# Reshaping a nanobody against a Kaiserbacteria carrier domain

The target is a carrier domain-containing protein from Candidatus Kaiserbacteria.

Target sequence: MKKTIQQKVLDIIRDLSRSEKKLDDHTLLSVKYLDEGIIDSFTLVEMIATLEQRFGIKFSAGELTSQTFRTLAGVITIVEKNLAEQKK

Starting nanobody, numbered sequentially rather than by an antibody scheme: QVQLQESGGGLVQAGGSLRLSCAASGTTIDRYHVGWYRQAPGKERELVAGIRNDRIRKYADSVKSRFTISRDNAKNTVYLQMNSLKPEDTAVYYCAALLTEPDFAFYWGQGTQVTVSS

A model of the two together, with the target as the first chain:
């Protein structure tokens, strides 16, 4: 069975964060991950690179600077949009 | 237009040293969070070392005590001193610069190959 895009993204973040906090999926999706210290700026760069590689996508500058990109739910929405555009 | 250019890679014997440079043009790098990342064949790009504009440094556990990141703002350059190199350090090394305020800006370099032979 294929993992959902959401589950893949959550797995990536849990691996990168090294946080001992065990946030549930709903909370982790909704918080602003830099503000809450889930990941730092160096790890954000790592996250971007990992997402682009694993999904075969390229985030635009507009996407990276958007408020949508500041939560994992927003990141997932942007990944889904990019993947949908590739199928056209 | 901002560009980052890595240099200093090459072939080196295990136990040897290399110094990588990340020279920036088109902006002053002093306000950026700058990191070195590496990607071995078949692997994902991983953080090696980072330096913030307030001089906070971060290292991956695998390179701690062997690698040193530094910044020379007069030369607009970030360095990675790599000592006690191991074959496991073989990878393409990339620098990346991130500015989070006032606006988001993010750039990669083109990469420099480091090969450590046993």
């Amino acid at each position: 069975m294929k993992k959902t895009i959401q589950q893949k993204v959550l797995d990536i973040i849990r691996d990168l964060s090294r946080s001992e906090k065990k946030l549930d999926d709903h909370t982790l999706l909704s918080v602003k991950y830099l503000d809450e210290g889930i990941i730092d700026s160096f790890t954000l760069v790592e996250m971007i690179a990992t997402l682009e590689q694993r999904f075969g996508i390229k985030f635009s500058a507009g996407e990276l600077t958007s408020q949508t990109f500041r939560t994992l739910a927003g990141v997932i929405t942007i990944v889904e949009k990019n993947l949908a555009e590739q199928k056209k | 237009q901002v560009q980052l250019q890595e240099s200093g890679g090459g072939l080196v014997q295990a136990g040897g040293s290399l110094r990588l440079s990340c020279a920036a043009s088109g902006t002053t790098i002093d306000r950026y969070h700058v990191g070195w990342y590496r990607q071995a064949p078949g692997k994902e790009r991983e953080l090696v070392a980072g330096i913030r504009n307030d001089r906070i440094r971060k290292y991956a556990d695998s390179v701690k005590s062997r690698f040193t990141i530094s910044r020379d703002n007069a030369k607009n350059t970030v360095y990675l001193q790599m000592n006690s190199l191991k074959p496991e350090d073989t990878a393409v090394y990339y620098c990346a610069a991130l500015l989070t305020e006032p606006d988001f800006a993010f750039y990669w370099g083109q990469g420099t190959q480091v090969t450590v032979s046993s």

Every structure and every effect on binding described here is a computational prediction, not a measurement.

## The CDR2 and CDR3 loops

Is binding lost with I51P and I56L?

Result: Yes, predicted binding declines sharply, and no reliable complex emerges. In the binder's CDR2, Ile51 only grazes target Phe42 and Ile56 has no lasting contact, so lost contacts explain little. Proline may distort the backbone supporting this loop.

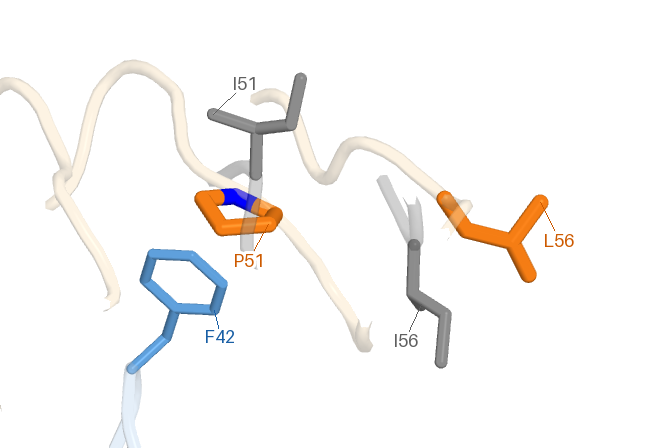
I51P and I56L with target Phe42; in the close-ups, old side chains are gray, new ones orange and target residues blue. Each close-up shows one of several predicted models, with close polar atoms joined by dashes; the description keeps to bonds found in a majority of the models.

Does the candidate with L98S and F106S bind more tightly than the starting design?

Result: No, computed binding is far weaker, with no dependable placement. Both original CDR3 residues rest against target Val45, and Leu98 also meets target Ser41. Small, polar serines probably leave this hydrophobic spot poorly covered.

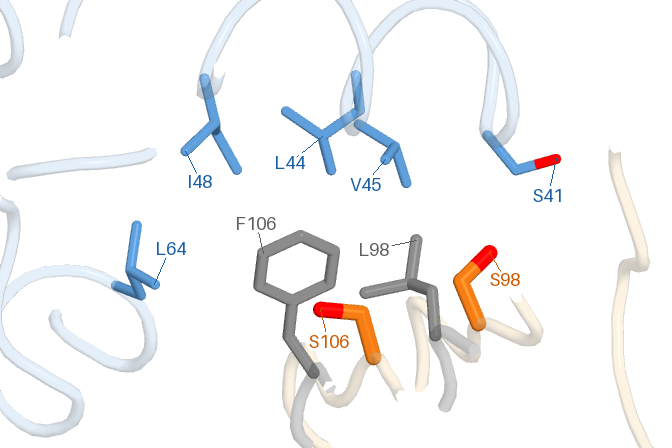
L98S and F106S with target Ser41, Leu44, Val45, Ile48 and Leu64.

Do G50S and F104E damage binding?

Result: They do; modelled binding suffers badly and the pose becomes uncertain. The binder's Phe104 lies against target Leu44, Leu64, Thr65 and Arg70, where glutamate would bring a charge up to the leucines. Serine may also crowd target Phe42, which CDR2's Gly50 just brushes.

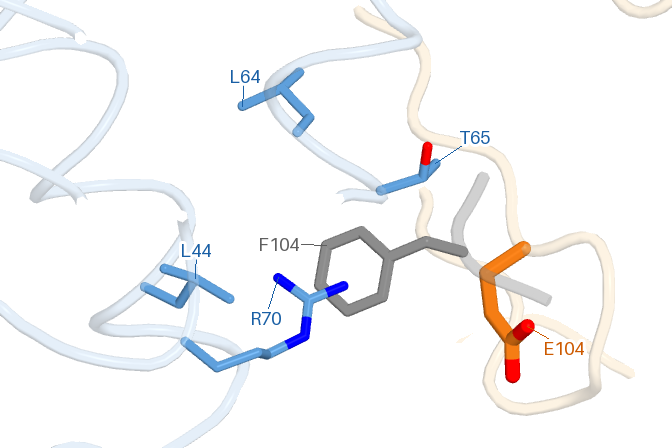
F104E laid onto the earlier design's pose, with target Leu44, Leu64, Thr65 and Arg70.

## CDR3 against the target's helices

Is binding lost with D103E and F104I?

Result: No, a gain is predicted, and this becomes the best design so far. Ile104 stays against target Leu44 and Leu64 but gives up Thr65 and Arg70. The longer Glu103 reaches target Thr65, whereas Asp103 had no stable partner. The binder's Thr100 picks up target Leu34, although its His33 loses a hydrogen bond to target Ser41. CDR3 may sit more snugly, but neither swap can be credited alone.

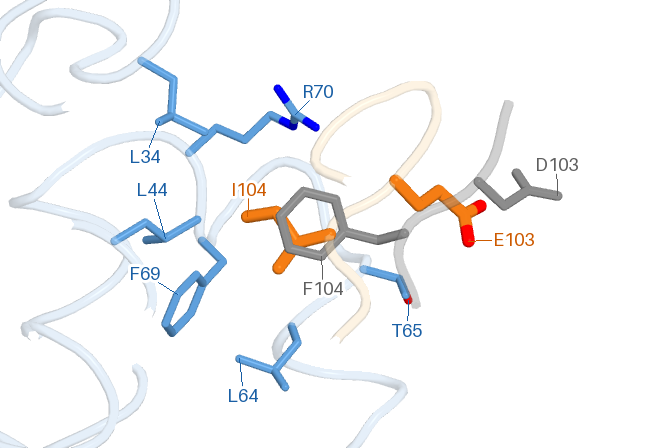
F104I and D103E with target Leu34, Leu44, Leu64, Thr65, Phe69 and Arg70.

Does adding K58A and I104Q give tighter binding than the best design so far?

Result: No, binding is expected to be much weaker. In CDR2, Ala58 touches target Phe42 but forfeits lysine's salt bridge to target Asp40 and hydrogen bond to Thr43. Gln104 hydrogen-bonds to the backbone of target Leu64, apparently a poor exchange for isoleucine's hydrophobic fit.

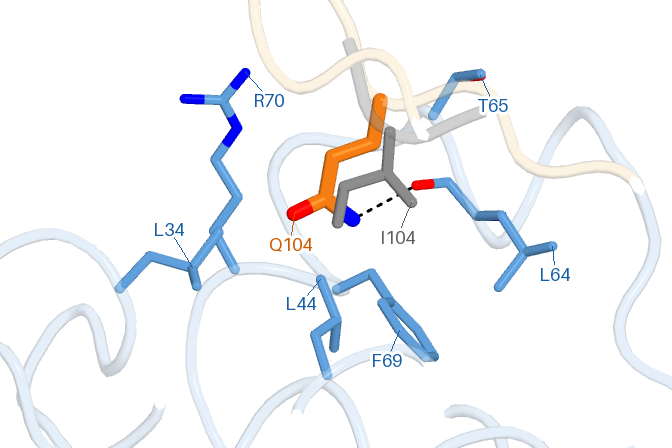
I104Q with target Leu34, Leu44, Leu64, Thr65, Phe69 and Arg70.

Do K58Q and I104G harm binding?

Result: They do; predicted binding falls steeply, leaving no trustworthy pose. Glutamine lacks the charge to pair with target Asp40, and glycine has no side chain to offer target Leu44 and Leu64. Either loss could be responsible.

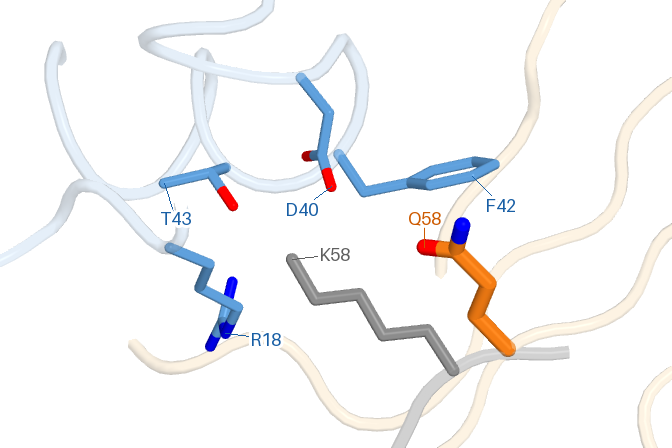
K58Q with target Arg18, Asp40, Phe42 and Thr43.

Is binding lost with P102I and F106L?

Result: No, computed binding improves, making this the best design so far. Pro102 only skimmed target Arg70, while Ile102 forms a backbone hydrogen bond with it. Leu106 retains target Val45 and Ile48 but releases Leu64, and the binder's Ile104 now reaches target Phe69. Removing a rigid proline and a bulky ring together may let CDR3 settle closer.

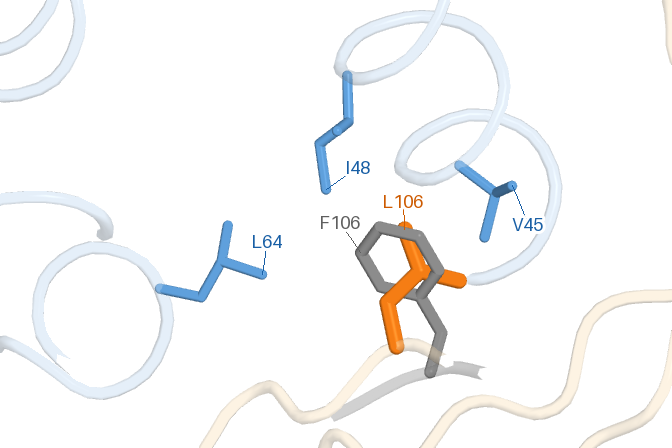
F106L with target Val45, Ile48 and Leu64.

Does the candidate with I104L and L106F bind more tightly than the best design so far?

Result: No, modelled binding is weaker. Leu104 keeps target Leu44 but trades Leu64 and Phe69 for Arg70. The restored Phe106 regains target Leu64, while the binder's Thr100 leaves target Leu34. Both swaps are hydrophobic, which suggests that shape matters here too.

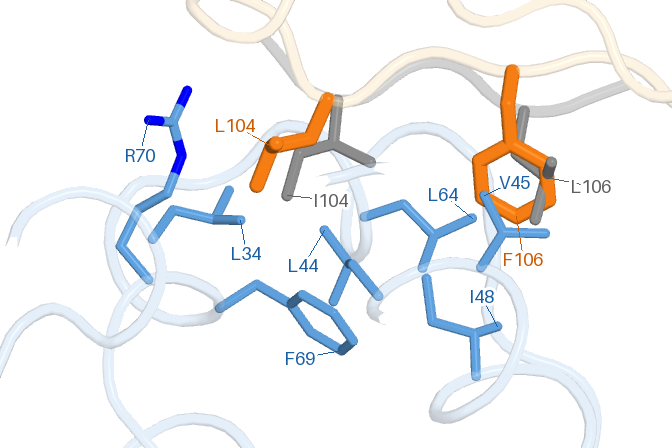
I104L and L106F with target Leu34, Leu44, Val45, Ile48, Leu64, Phe69 and Arg70.

## Around target Ser41, Phe42 and Val45

Do I51M and L98S damage binding?

Result: They do; predicted binding drops heavily and the binder finds no convincing position. Serine again removes Leu98's hydrophobic bulk beside target Ser41 and Val45. Methionine replaces a residue that hardly meets target Phe42, so its share is unclear.

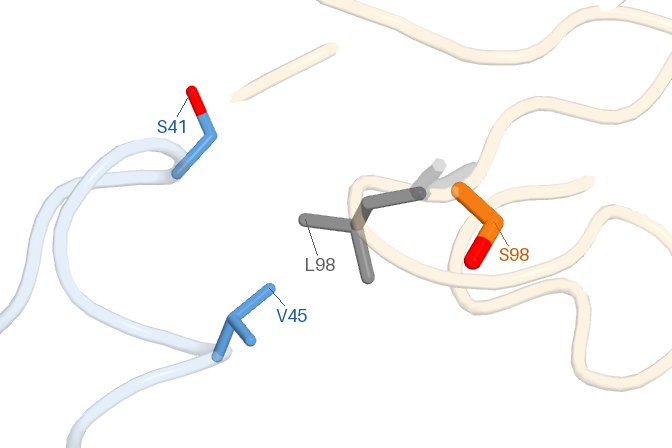
L98S with target Ser41 and Val45.

Is binding lost with G35V and L98F?

Result: Yes, the computed decline is large. Where CDR1's Gly35 only grazed target Phe42, Val35 meets target Val45, and Phe98 adds target Leu44 to leucine's contacts. However, the binder's Tyr37 loses its hydrogen bond to the backbone of target Phe42. The added bulk may push the surfaces out of register.

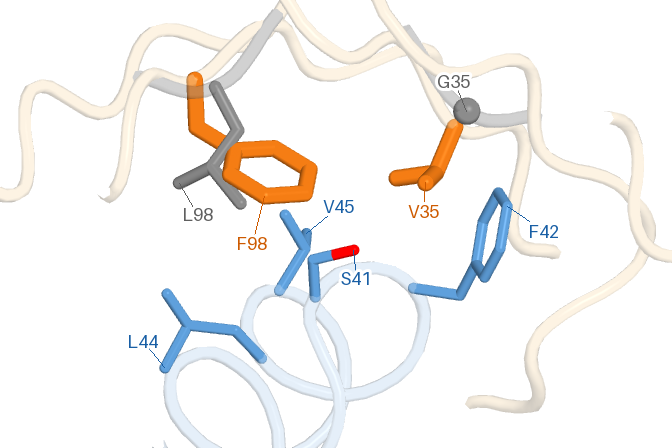
L98F and G35V with target Ser41, Phe42, Leu44 and Val45.

Do G50W and I102E give tighter binding than the best design so far?

Result: No, far weaker binding is predicted. Trp50 hydrogen-bonds to target Ser41 and lies against Phe42 and Val45, but the binder's Gln39 loses its hydrogen bond to target Gln53. Glu102 only brushes target Gln67 and Arg70, without Ile102's backbone bond. Tryptophan may act as a wedge where glycine left room.

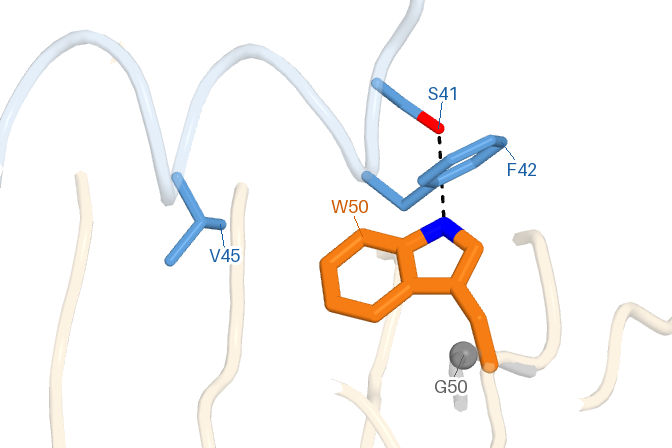
G50W with target Ser41, Phe42 and Val45.

Do G35E and R52L impair binding?

Result: They do; modelled binding suffers greatly, with no settled arrangement. The binder's Gly35 and Arg52 both border target Phe42. Glutamate could force bulk and charge into a tight space, while leucine may not reproduce the long arginine's contact with the ring.

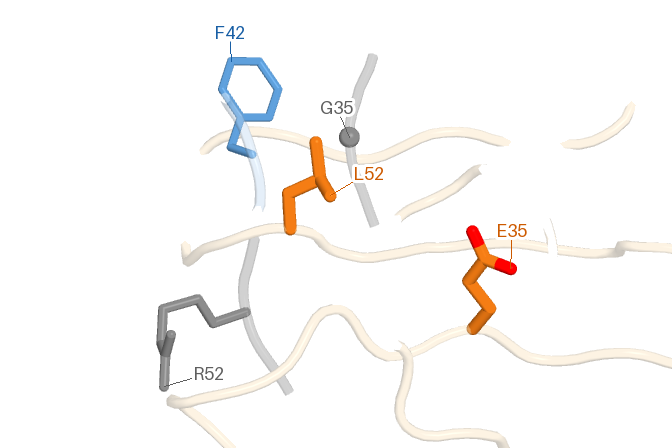
R52L and G35E with target Phe42.

Is binding lost with G35F and E101S?

Result: Yes, binding is expected to decline sharply. Phe35 touches target Ser41, Phe42 and Val45, but the binder's Tyr37 and Gln39 lose their hydrogen bonds to target Phe42 and Gln53. Crowding at position 35 is the likelier cause, since CDR3's Glu101 had no persistent contact and Ser101 merely skims target Arg70.

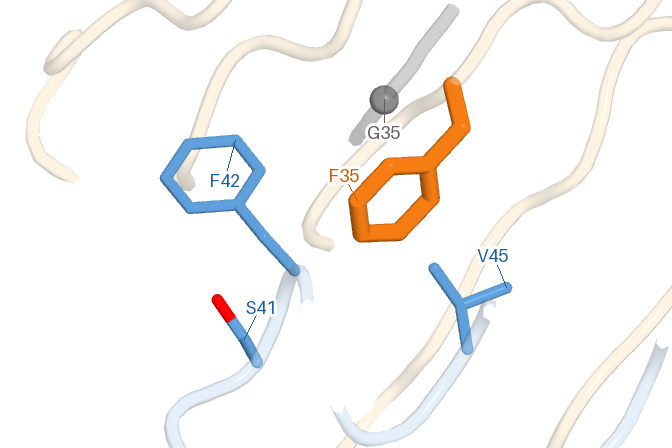
G35F with target Ser41, Phe42 and Val45.

## Target Asp40 and the neighboring helix

Does the candidate with R31G and K58D bind more tightly than the best design so far?

Result: No, predicted binding is weaker. Position 31 in CDR1 makes no consistent contact before or after. Asp58 still meets target Phe42, but it loses the hydrogen bond to target Thr43 and replaces the salt bridge to Asp40 with a like-charge encounter, which plausibly explains the decline.

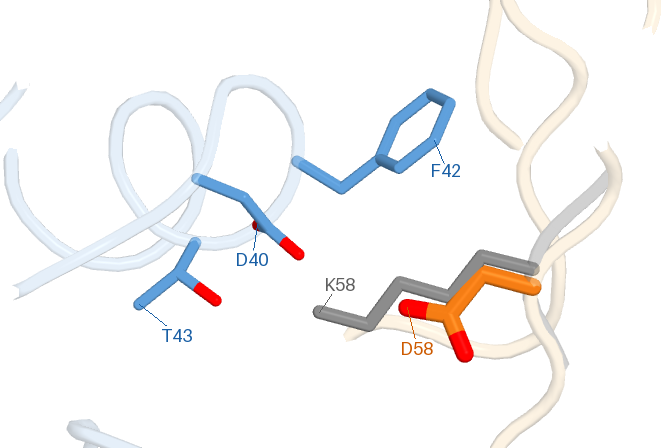
K58D with target Asp40, Phe42 and Thr43.

Do I51F and L98G damage binding?

Result: They do; computed binding is much poorer and no credible pose forms. Glycine removes the side chain covering target Ser41 and Val45. Position 51 has little contact with the target, so any harm from phenylalanine may arise within the nanobody's own fold.

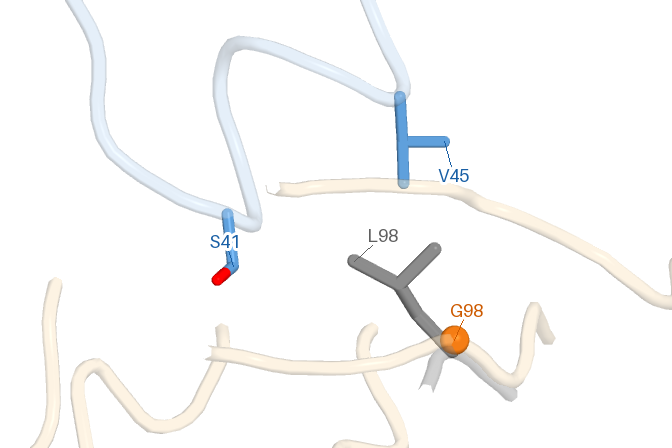
L98G laid onto the earlier design's pose, with target Ser41 and Val45.

Is binding lost with G50A and T100P?

Result: Yes, a large loss is predicted. Ala50 presses against target Phe42, while the binder's Leu47 loses contact with that residue. Pro100 meets target Ser41 but gives up threonine's contact with target Leu34 and backbone hydrogen bond to Arg70. Proline may reshape CDR3, and even alanine may be too large at position 50.

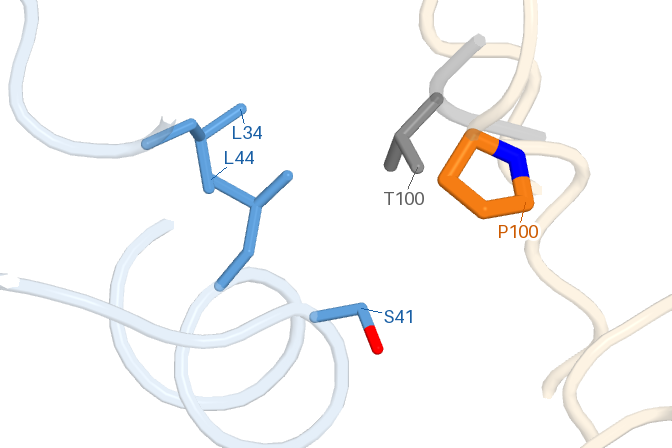
T100P with target Leu34, Ser41 and Leu44.

Do H33F and G50W give tighter binding than the best design so far?

Result: No, modelled binding is far weaker, and the complex cannot be placed reliably. CDR1's His33 sits against target Ser41 and Phe42, and phenylalanine would remove its polar groups. Tryptophan at position 50 probably overfills the same area.

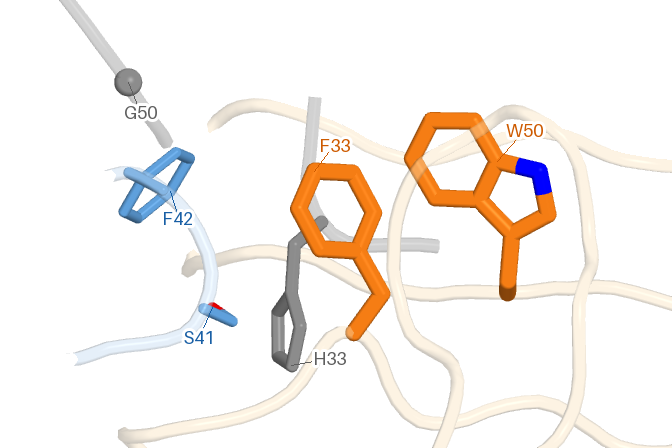
H33F and G50W with target Ser41 and Phe42.

Do G35N and L106A hurt binding?

Result: They do; predicted binding falls a long way, without a dependable pose. Asparagine adds bulk near target Phe42, and alanine is probably too short to replace Leu106 against target Val45 and Ile48.

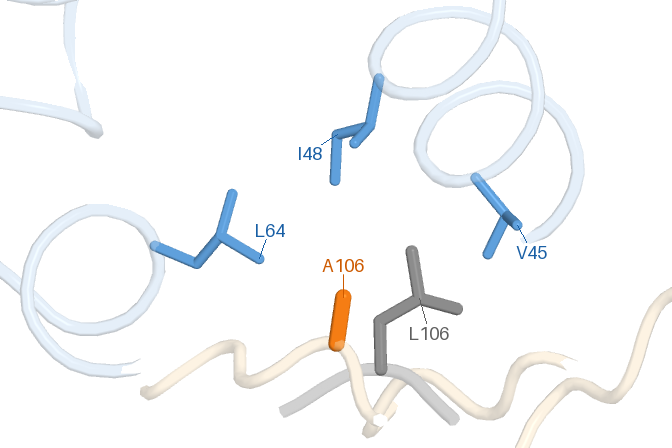
L106A with target Val45, Ile48 and Leu64.

Is binding lost with H33D and L98I?

Result: No, it is predicted to improve, and both swaps are kept. Asp33 preserves histidine's contacts with target Ser41 and Phe42 and adds a hydrogen bond to Ser41, whose hydroxyl suits a carboxylate. Ile98 keeps target Ser41 and Val45 and also reaches Leu44, with no more bulk than leucine. Either or both may account for the gain.

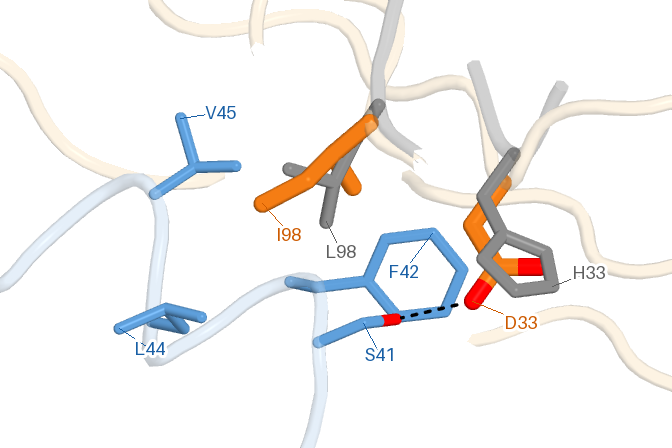
L98I and H33D with target Ser41, Phe42, Leu44 and Val45.

## The whole interface

The best design overall carries H33D, L98I, P102I, D103E, F104I and F106L. It is predicted to bind far better than the starting nanobody, with a confidently modelled interface.

Final sequence: QVQLQESGGGLVQAGGSLRLSCAASGTTIDRYDVGWYRQAPGKERELVAGIRNDRIRKYADSVKSRFTISRDNAKNTVYLQMNSLKPEDTAVYYCAAILTEIEIALYWGQGTQVTVSS

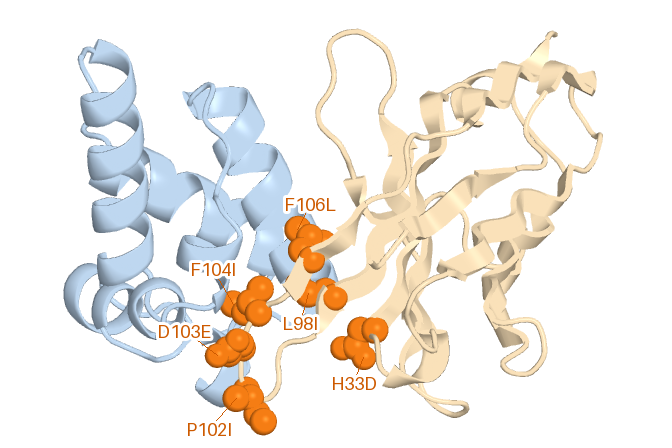
The final complex, with the target pale blue, the binder pale orange and side chains that differ from the start as orange spheres.

What does this target want from a binder?

The predictions favor medium-sized aliphatic side chains in CDR3: Ile98, Ile104 and Leu106 together cover target Leu44, Val45, Ile48, Leu64 and Phe69. Nearby, they favor Thr100 against target Leu34 and Arg70, Glu103 against Thr65, and isoleucine at binder position 102. At the polar edge, they favor a hydrogen-bond acceptor such as Asp33 for target Ser41, and the positive Lys58 for target Asp40 and Thr43.

The final model also uses framework residues that were never varied. Tyr37 and Leu47 flank target Phe42 and Glu46, Gln39 hydrogen-bonds to target Gln53, Trp108 meets target Val45, and Glu44 and Asp61 form salt bridges with target Arg54 and Arg18, respectively.

Because swaps came in pairs, preferences at single positions remain inferences. Still, the predictions argue against tiny or polar residues at binder positions 98, 104 and 106, against aromatic rings there, and against replacing Ile51 or removing the positive charge at 58. They also favor keeping Gly35 and Gly50, where larger side chains can add contacts yet appear to deny target Phe42 the room it needs.